Q: The target is the bacterial quinol monooxygenase YgiN: MVVLVATMKAKQGREAELETVLKSMIPMVEQESGTVQYCLHRSQEEPGKFLFYEKYTDKAALDFHSTTPYLRDLFKKLAPLLAEKSAIDLYEEVASIKR

The starting design is a 94-residue minibinder: SYSDLSDEEKRRIFDILAAAAKKAKDPNATDEALAEFYDAIVRNPGGLELAKEVLKKLATREELENLAKKLKKLDGPAALQGSMVREVIAEMDQ

The two are predicted to dock like this:
Amino acid sequence: MVVLVATMKAKQGREAELETVLKSMIPMVEQESGTVQYCLHRSQEEPGKFLFYEKYTDKAALDFHSTTPYLRDLFKKLAPLLAEKSAIDLYEEVASIKR
Amino acid sequence: SYSDLSDEEKRRIFDILAAAAKKAKDPNATDEALAEFYDAIVRNPGGLELAKEVLKKLATREELENLAKKLKKLDGPAALQGSMVREVIAEMDQ
Repeated sequence: MVVLVATMKAKQGREAELETVLKSMIPMVEQESGTVQYCLHRSQEEPGKFLFYEKYTDKAALDFHSTTPYLRDLFKKLAPLLAEKSAIDLYEEVASIKR
Repeated sequence: SYSDLSDEEKRRIFDILAAAAKKAKDPNATDEALAEFYDAIVRNPGGLELAKEVLKKLATREELENLAKKLKKLDGPAALQGSMVREVIAEMDQ
């Protein structure tokens, strides 16, 4: 399992607009068979800061997601909304609980 | 999809991706050249699969390591192609 954590910070006054744009990804990514989790989070402490927690079956699934037209189009919409460069970090899942 | 492409279509798209990859793998490649390689992958049917073939055929391991590092520094989804490039390196090592 490949894990990706992405964080984004909205420009002041653009927080709700950024959240709306990020939410729009959910129904499109839901169609990806190799994407296990795709969870949008709002920071409880920093207004307008968001986190995506993303889990893929393997690197090929991540490669598929990262080369979709709708992901490319997302970042065009994000550019005027972001206060700073988005942060993207990759992890390998080592252990988890099973429910 | 890649499997739906004729041999002629695969050849044409391979050549497009090869031209973009040659610019992107250059040690002095600009951020624009790196982004153009990503855009070429997205725009072309089968672009992901053919880009992997291009990189395996035309790039040295050292060029791929440098490309992966440079892509990681980009903003947006082009940065994620660094992981794809590292997968190509791993496949070449088999």

How does it sit on the target?

A: Binder helix 2 lays Y38, I41 and V42 against target T67, while binder D39 and R43 lie near target R72. From helix 3, L48 and K52 meet target D63, and the binder's loop residue D75 rests on target K85. Helix 5 sets P77 against target L71 and F75, and L80 against target L4 and S66. All structures and outcomes here are computed predictions, unverified by measurement.

Q: What happens to binding when the binder carries E87D?

A: It likely goes up sharply. On helix 5, E87 sits near target D63, another negative charge. The shorter aspartate still has that neighbour but gains a salt bridge to target K59, which probably explains the improvement. This candidate becomes the best design so far, and the next swaps build on it.

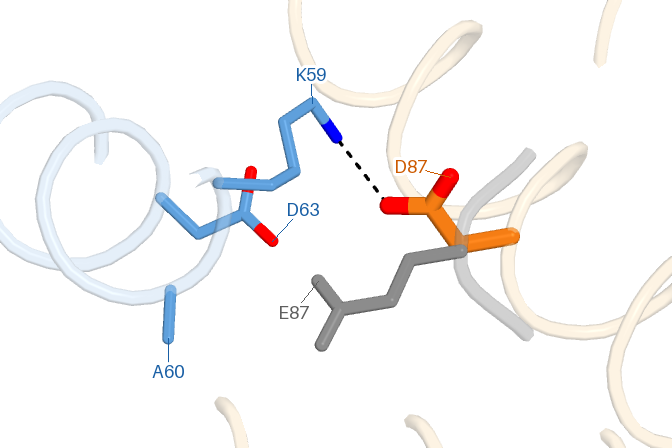
E87D with target K59, A60 and D63, showing the old side chain in gray, the new one in orange and target residues in blue. In every panel, a dashed line is a polar contact in that particular model; the description keeps to bonds found in a majority of the models.

Q: Does binding rise after P77A?

A: No, it is predicted to fall steeply. The proline ring nestles against target L71 and F75, whereas the alanine candidate cannot be placed reliably. Alanine may be too small to cover that hydrophobic patch.

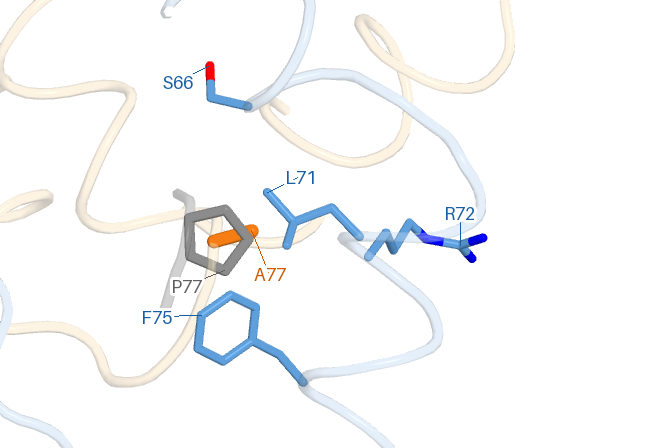
P77A with target S66, L71, R72 and F75.

Q: What does P77V mean for target engagement?

A: Probably much weaker engagement. Valine is hydrophobic too, yet it gives no dependable binding arrangement. The fit against target L71 and F75 seems to need proline's shape or its backbone constraint.

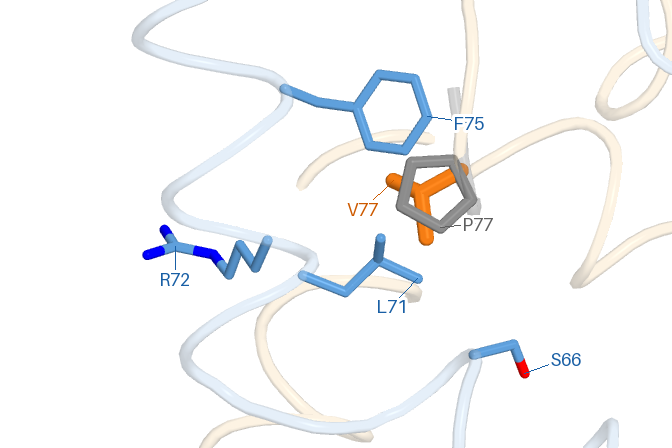
P77V with target S66, L71, R72 and F75.

Q: Would L48M be worth keeping?

A: No, predicted binding declines greatly. Leucine rests against target D63, and with methionine the binder's placement becomes uncertain. A longer, more flexible chain may fit less snugly than branched leucine.

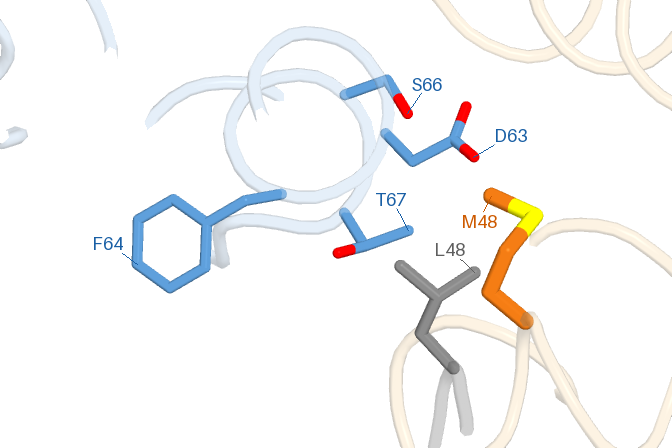
L48M with target D63, F64, S66 and T67.

Q: True or false: D75Y would boost affinity.

A: False; expected affinity drops a long way. Aspartate lies against the positively charged target K85, while tyrosine leaves no trustworthy pose. A bulky, neutral ring may suit this loop poorly.

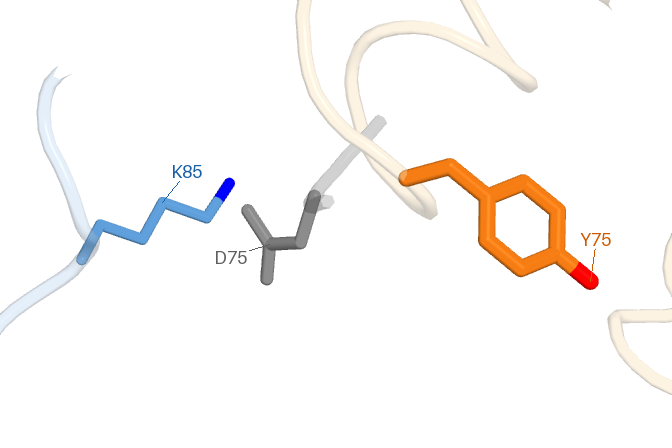
D75Y with target K85.

Q: Tell me if S83A compromises binding.

A: Yes, severely, according to the prediction. In the best design so far, S83 on helix 5 hydrogen-bonds to target K59. Alanine lacks the hydroxyl and only grazes target L90, so the lost bond is the likely cause.

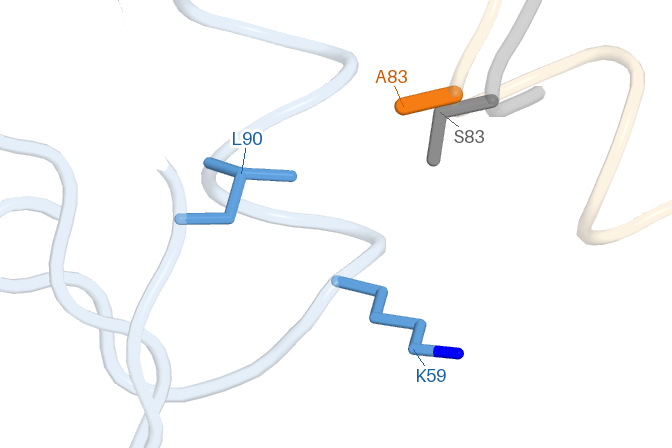
S83A with target K59 and L90.

Q: What happens to binding in the L48Q candidate?

A: It likely goes far down. Leucine's contact with target D63 gives way to an uncertain pose. Polar glutamine and nonpolar methionine both fare badly, which suggests that leucine's shape matters.

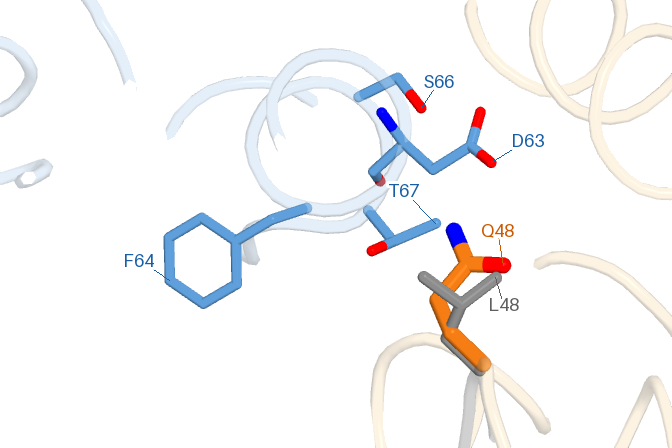
L48Q laid onto the earlier design's pose, with target D63, F64, S66 and T67.

Q: Does binding rise after R43D?

A: Yes, predicted binding rises substantially. This helix 2 arginine has no lasting target contact in the best design so far, and in the starting design it sits near the like-charged target R72. Aspartate forms a salt bridge with that residue, plausibly turning repulsion into attraction. The best design so far is now E87D+R43D.

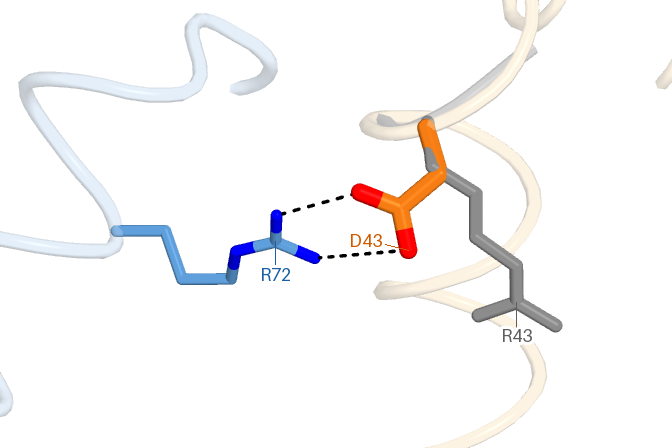
R43D with target R72.

Q: Predict the consequence of L74F for engagement.

A: Probably weaker engagement. Both side chains merely brush target K85 from the binder's loop. Elsewhere, binder D87 gains packing against target K59, but binder P77 loses target L71 and binder L80 loses target L4. The larger ring may disturb helix 5 indirectly.

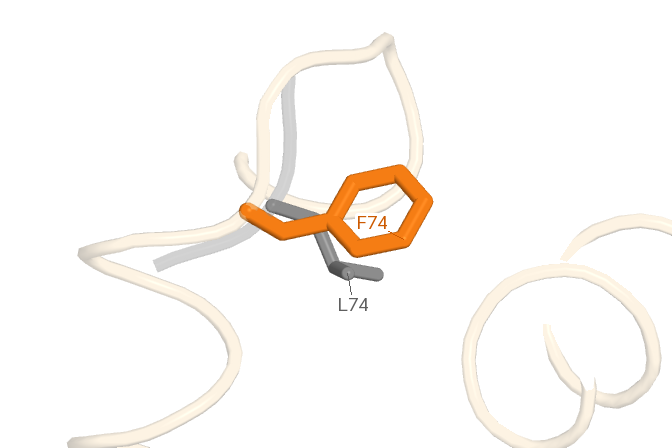
L74F, with no target residue close enough to be drawn.

Q: If Q81S were adopted, would it be worth keeping?

A: No, modelled binding declines. Glutamine on helix 5 hydrogen-bonds to target S66, which serine seems too short to reach. Binder L80 also loses target L4, and binder S83 loses its bond to target K59. New packing by binder P77, M84 and D87, on target R72, D63 and K59 respectively, apparently cannot compensate.

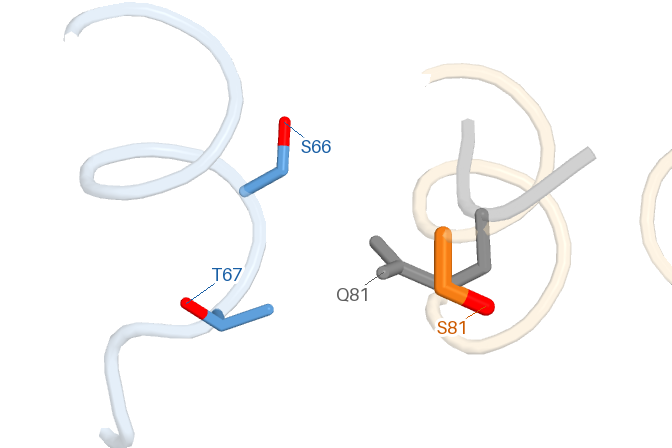
Q81S with target S66 and T67.

Q: True or false: L58Y would raise affinity.

A: False; computed affinity stays about level. Neither residue at this helix 3 position keeps in contact with the target, and the swap is not carried forward.

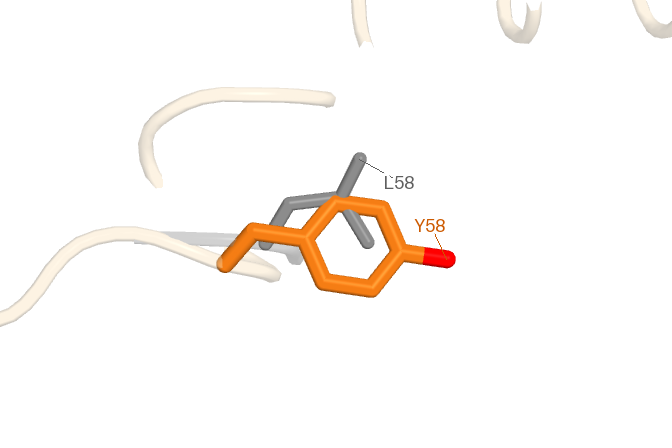
L58Y, with no target residue close enough to be drawn.

Q: Does D75E compromise binding?

A: No, predicted binding is about the same. Aspartate now both packs against target K85 and forms a salt bridge with it. Glutamate keeps only the packing, so the bridge itself seems dispensable. The binder retains D75.

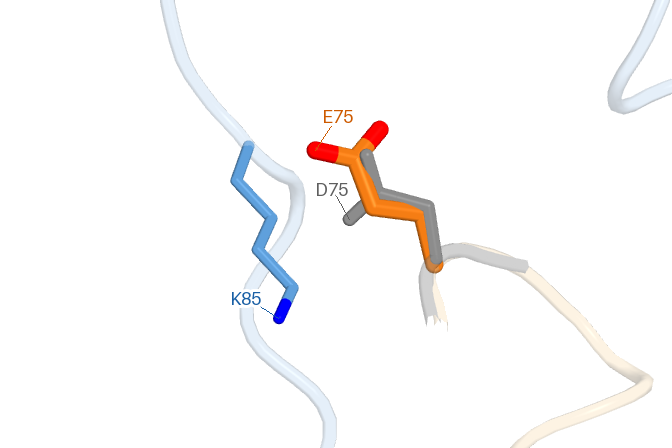
D75E with target K85.

Q: What happens to binding with L74W?

A: It likely drops sharply. Tryptophan, like leucine, hardly meets target K85, but binder Q81 loses its hydrogen bond to target S66. As with phenylalanine, added bulk here appears to unsettle helix 5.

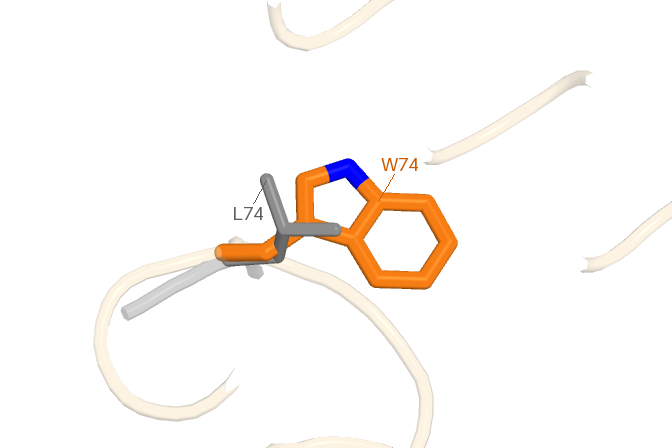
L74W, with no target residue close enough to be drawn.

Q: Determine whether binding rises after D43V.

A: No, it is expected to fall. Valine gives up the salt bridge and only skims target R72, although binder D75 gains a hydrogen bond to the backbone of target S86. This suggests that the negative charge itself helps, beyond the removal of arginine.

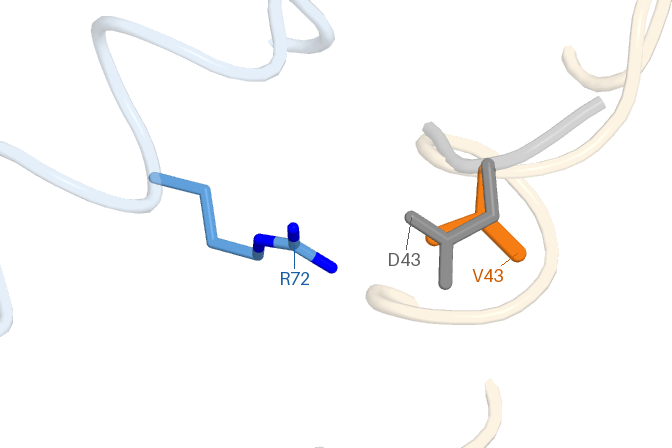
D43V with target R72.

Q: How would Y38F affect engagement?

A: It probably weakens it. Phenylalanine preserves the ring's packing on target T67 and R72 but cannot hydrogen-bond to the backbone of target S66. That points to a contribution from tyrosine's hydroxyl.

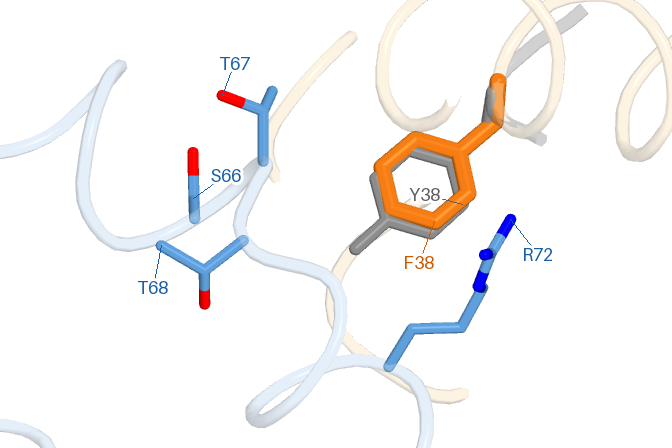
Y38F with target S66, T67, T68 and R72.

Q: Would D75Y be worth keeping with R43D in place?

A: No, predicted binding declines heavily. Tyrosine trades the packing and salt bridge at target K85 for glancing contacts with target K85 and I88, and the binder shifts. Its A78 now meets target I88 and L90, but its Y38 loses target T67 and its P77 loses target L71 and F75. The ring seems to displace contacts well beyond the loop.

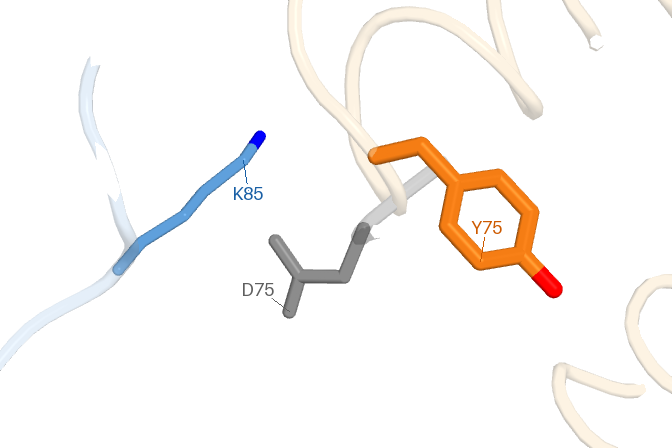
D75Y with target K85.

Q: True or false: L80H would boost affinity.

A: False; modelled affinity falls steeply. Histidine keeps leucine's contact with target S66 but loses target L4, a hydrophobic partner that probably suits a polar ring poorly. The salt bridge from binder K52 to target D63 also disappears, as does the bond from binder Q81 to target S66.

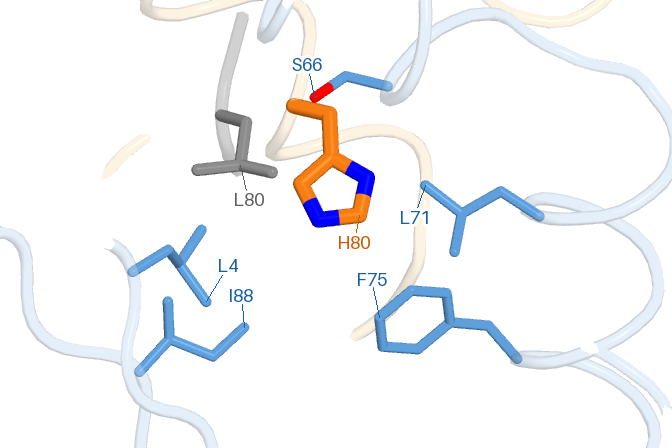
L80H with target L4, S66, L71, F75 and I88.

Q: Which candidate ranks best overall?

A: E87D+R43D, predicted to bind far better than the start, with a confidently modelled interface: SYSDLSDEEKRRIFDILAAAAKKAKDPNATDEALAEFYDAIVDNPGGLELAKEVLKKLATREELENLAKKLKKLDGPAALQGSMVRDVIAEMDQ

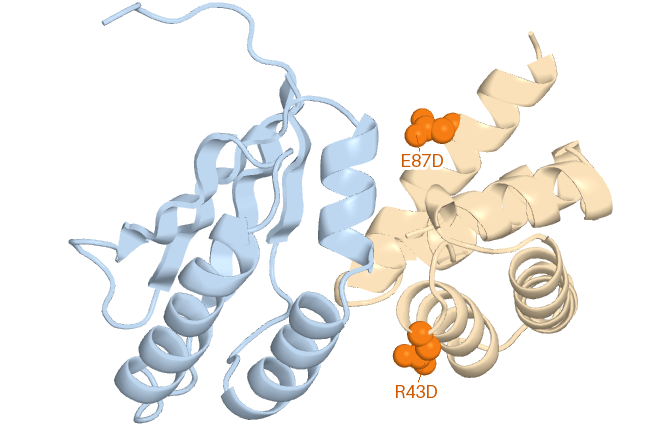
The whole final complex, with the target in pale blue, the binder in pale orange and the side chains changed by E87D+R43D as orange spheres.

Q: What does this target want from a binder?

A: The predictions favor acidic side chains facing its positive charges: binder D39 and D43 at target R72, binder D87 at target K59, and aspartate or glutamate at binder position 75 beside target K85. Binder K52 supplies the opposite charge for target D63.

They also favor hydrogen bonds from binder Y38 and Q81 to target S66, and from binder S83 to target K59. Closely fitting nonpolar residues complete the interface: binder P77 on target L71 and F75, binder L80 on target L4, and leucine at binder position 48. Binder I41 and V42 cover target T67, though no swap tests them.

On the binder, the predictions argue against arginine or valine at 43, aromatic bulk at 74 or 75, trimming the hydrogen-bonding side chains, and replacing P77, L48 or L80. At 48 and 77, even another hydrophobic residue can be a poor substitute.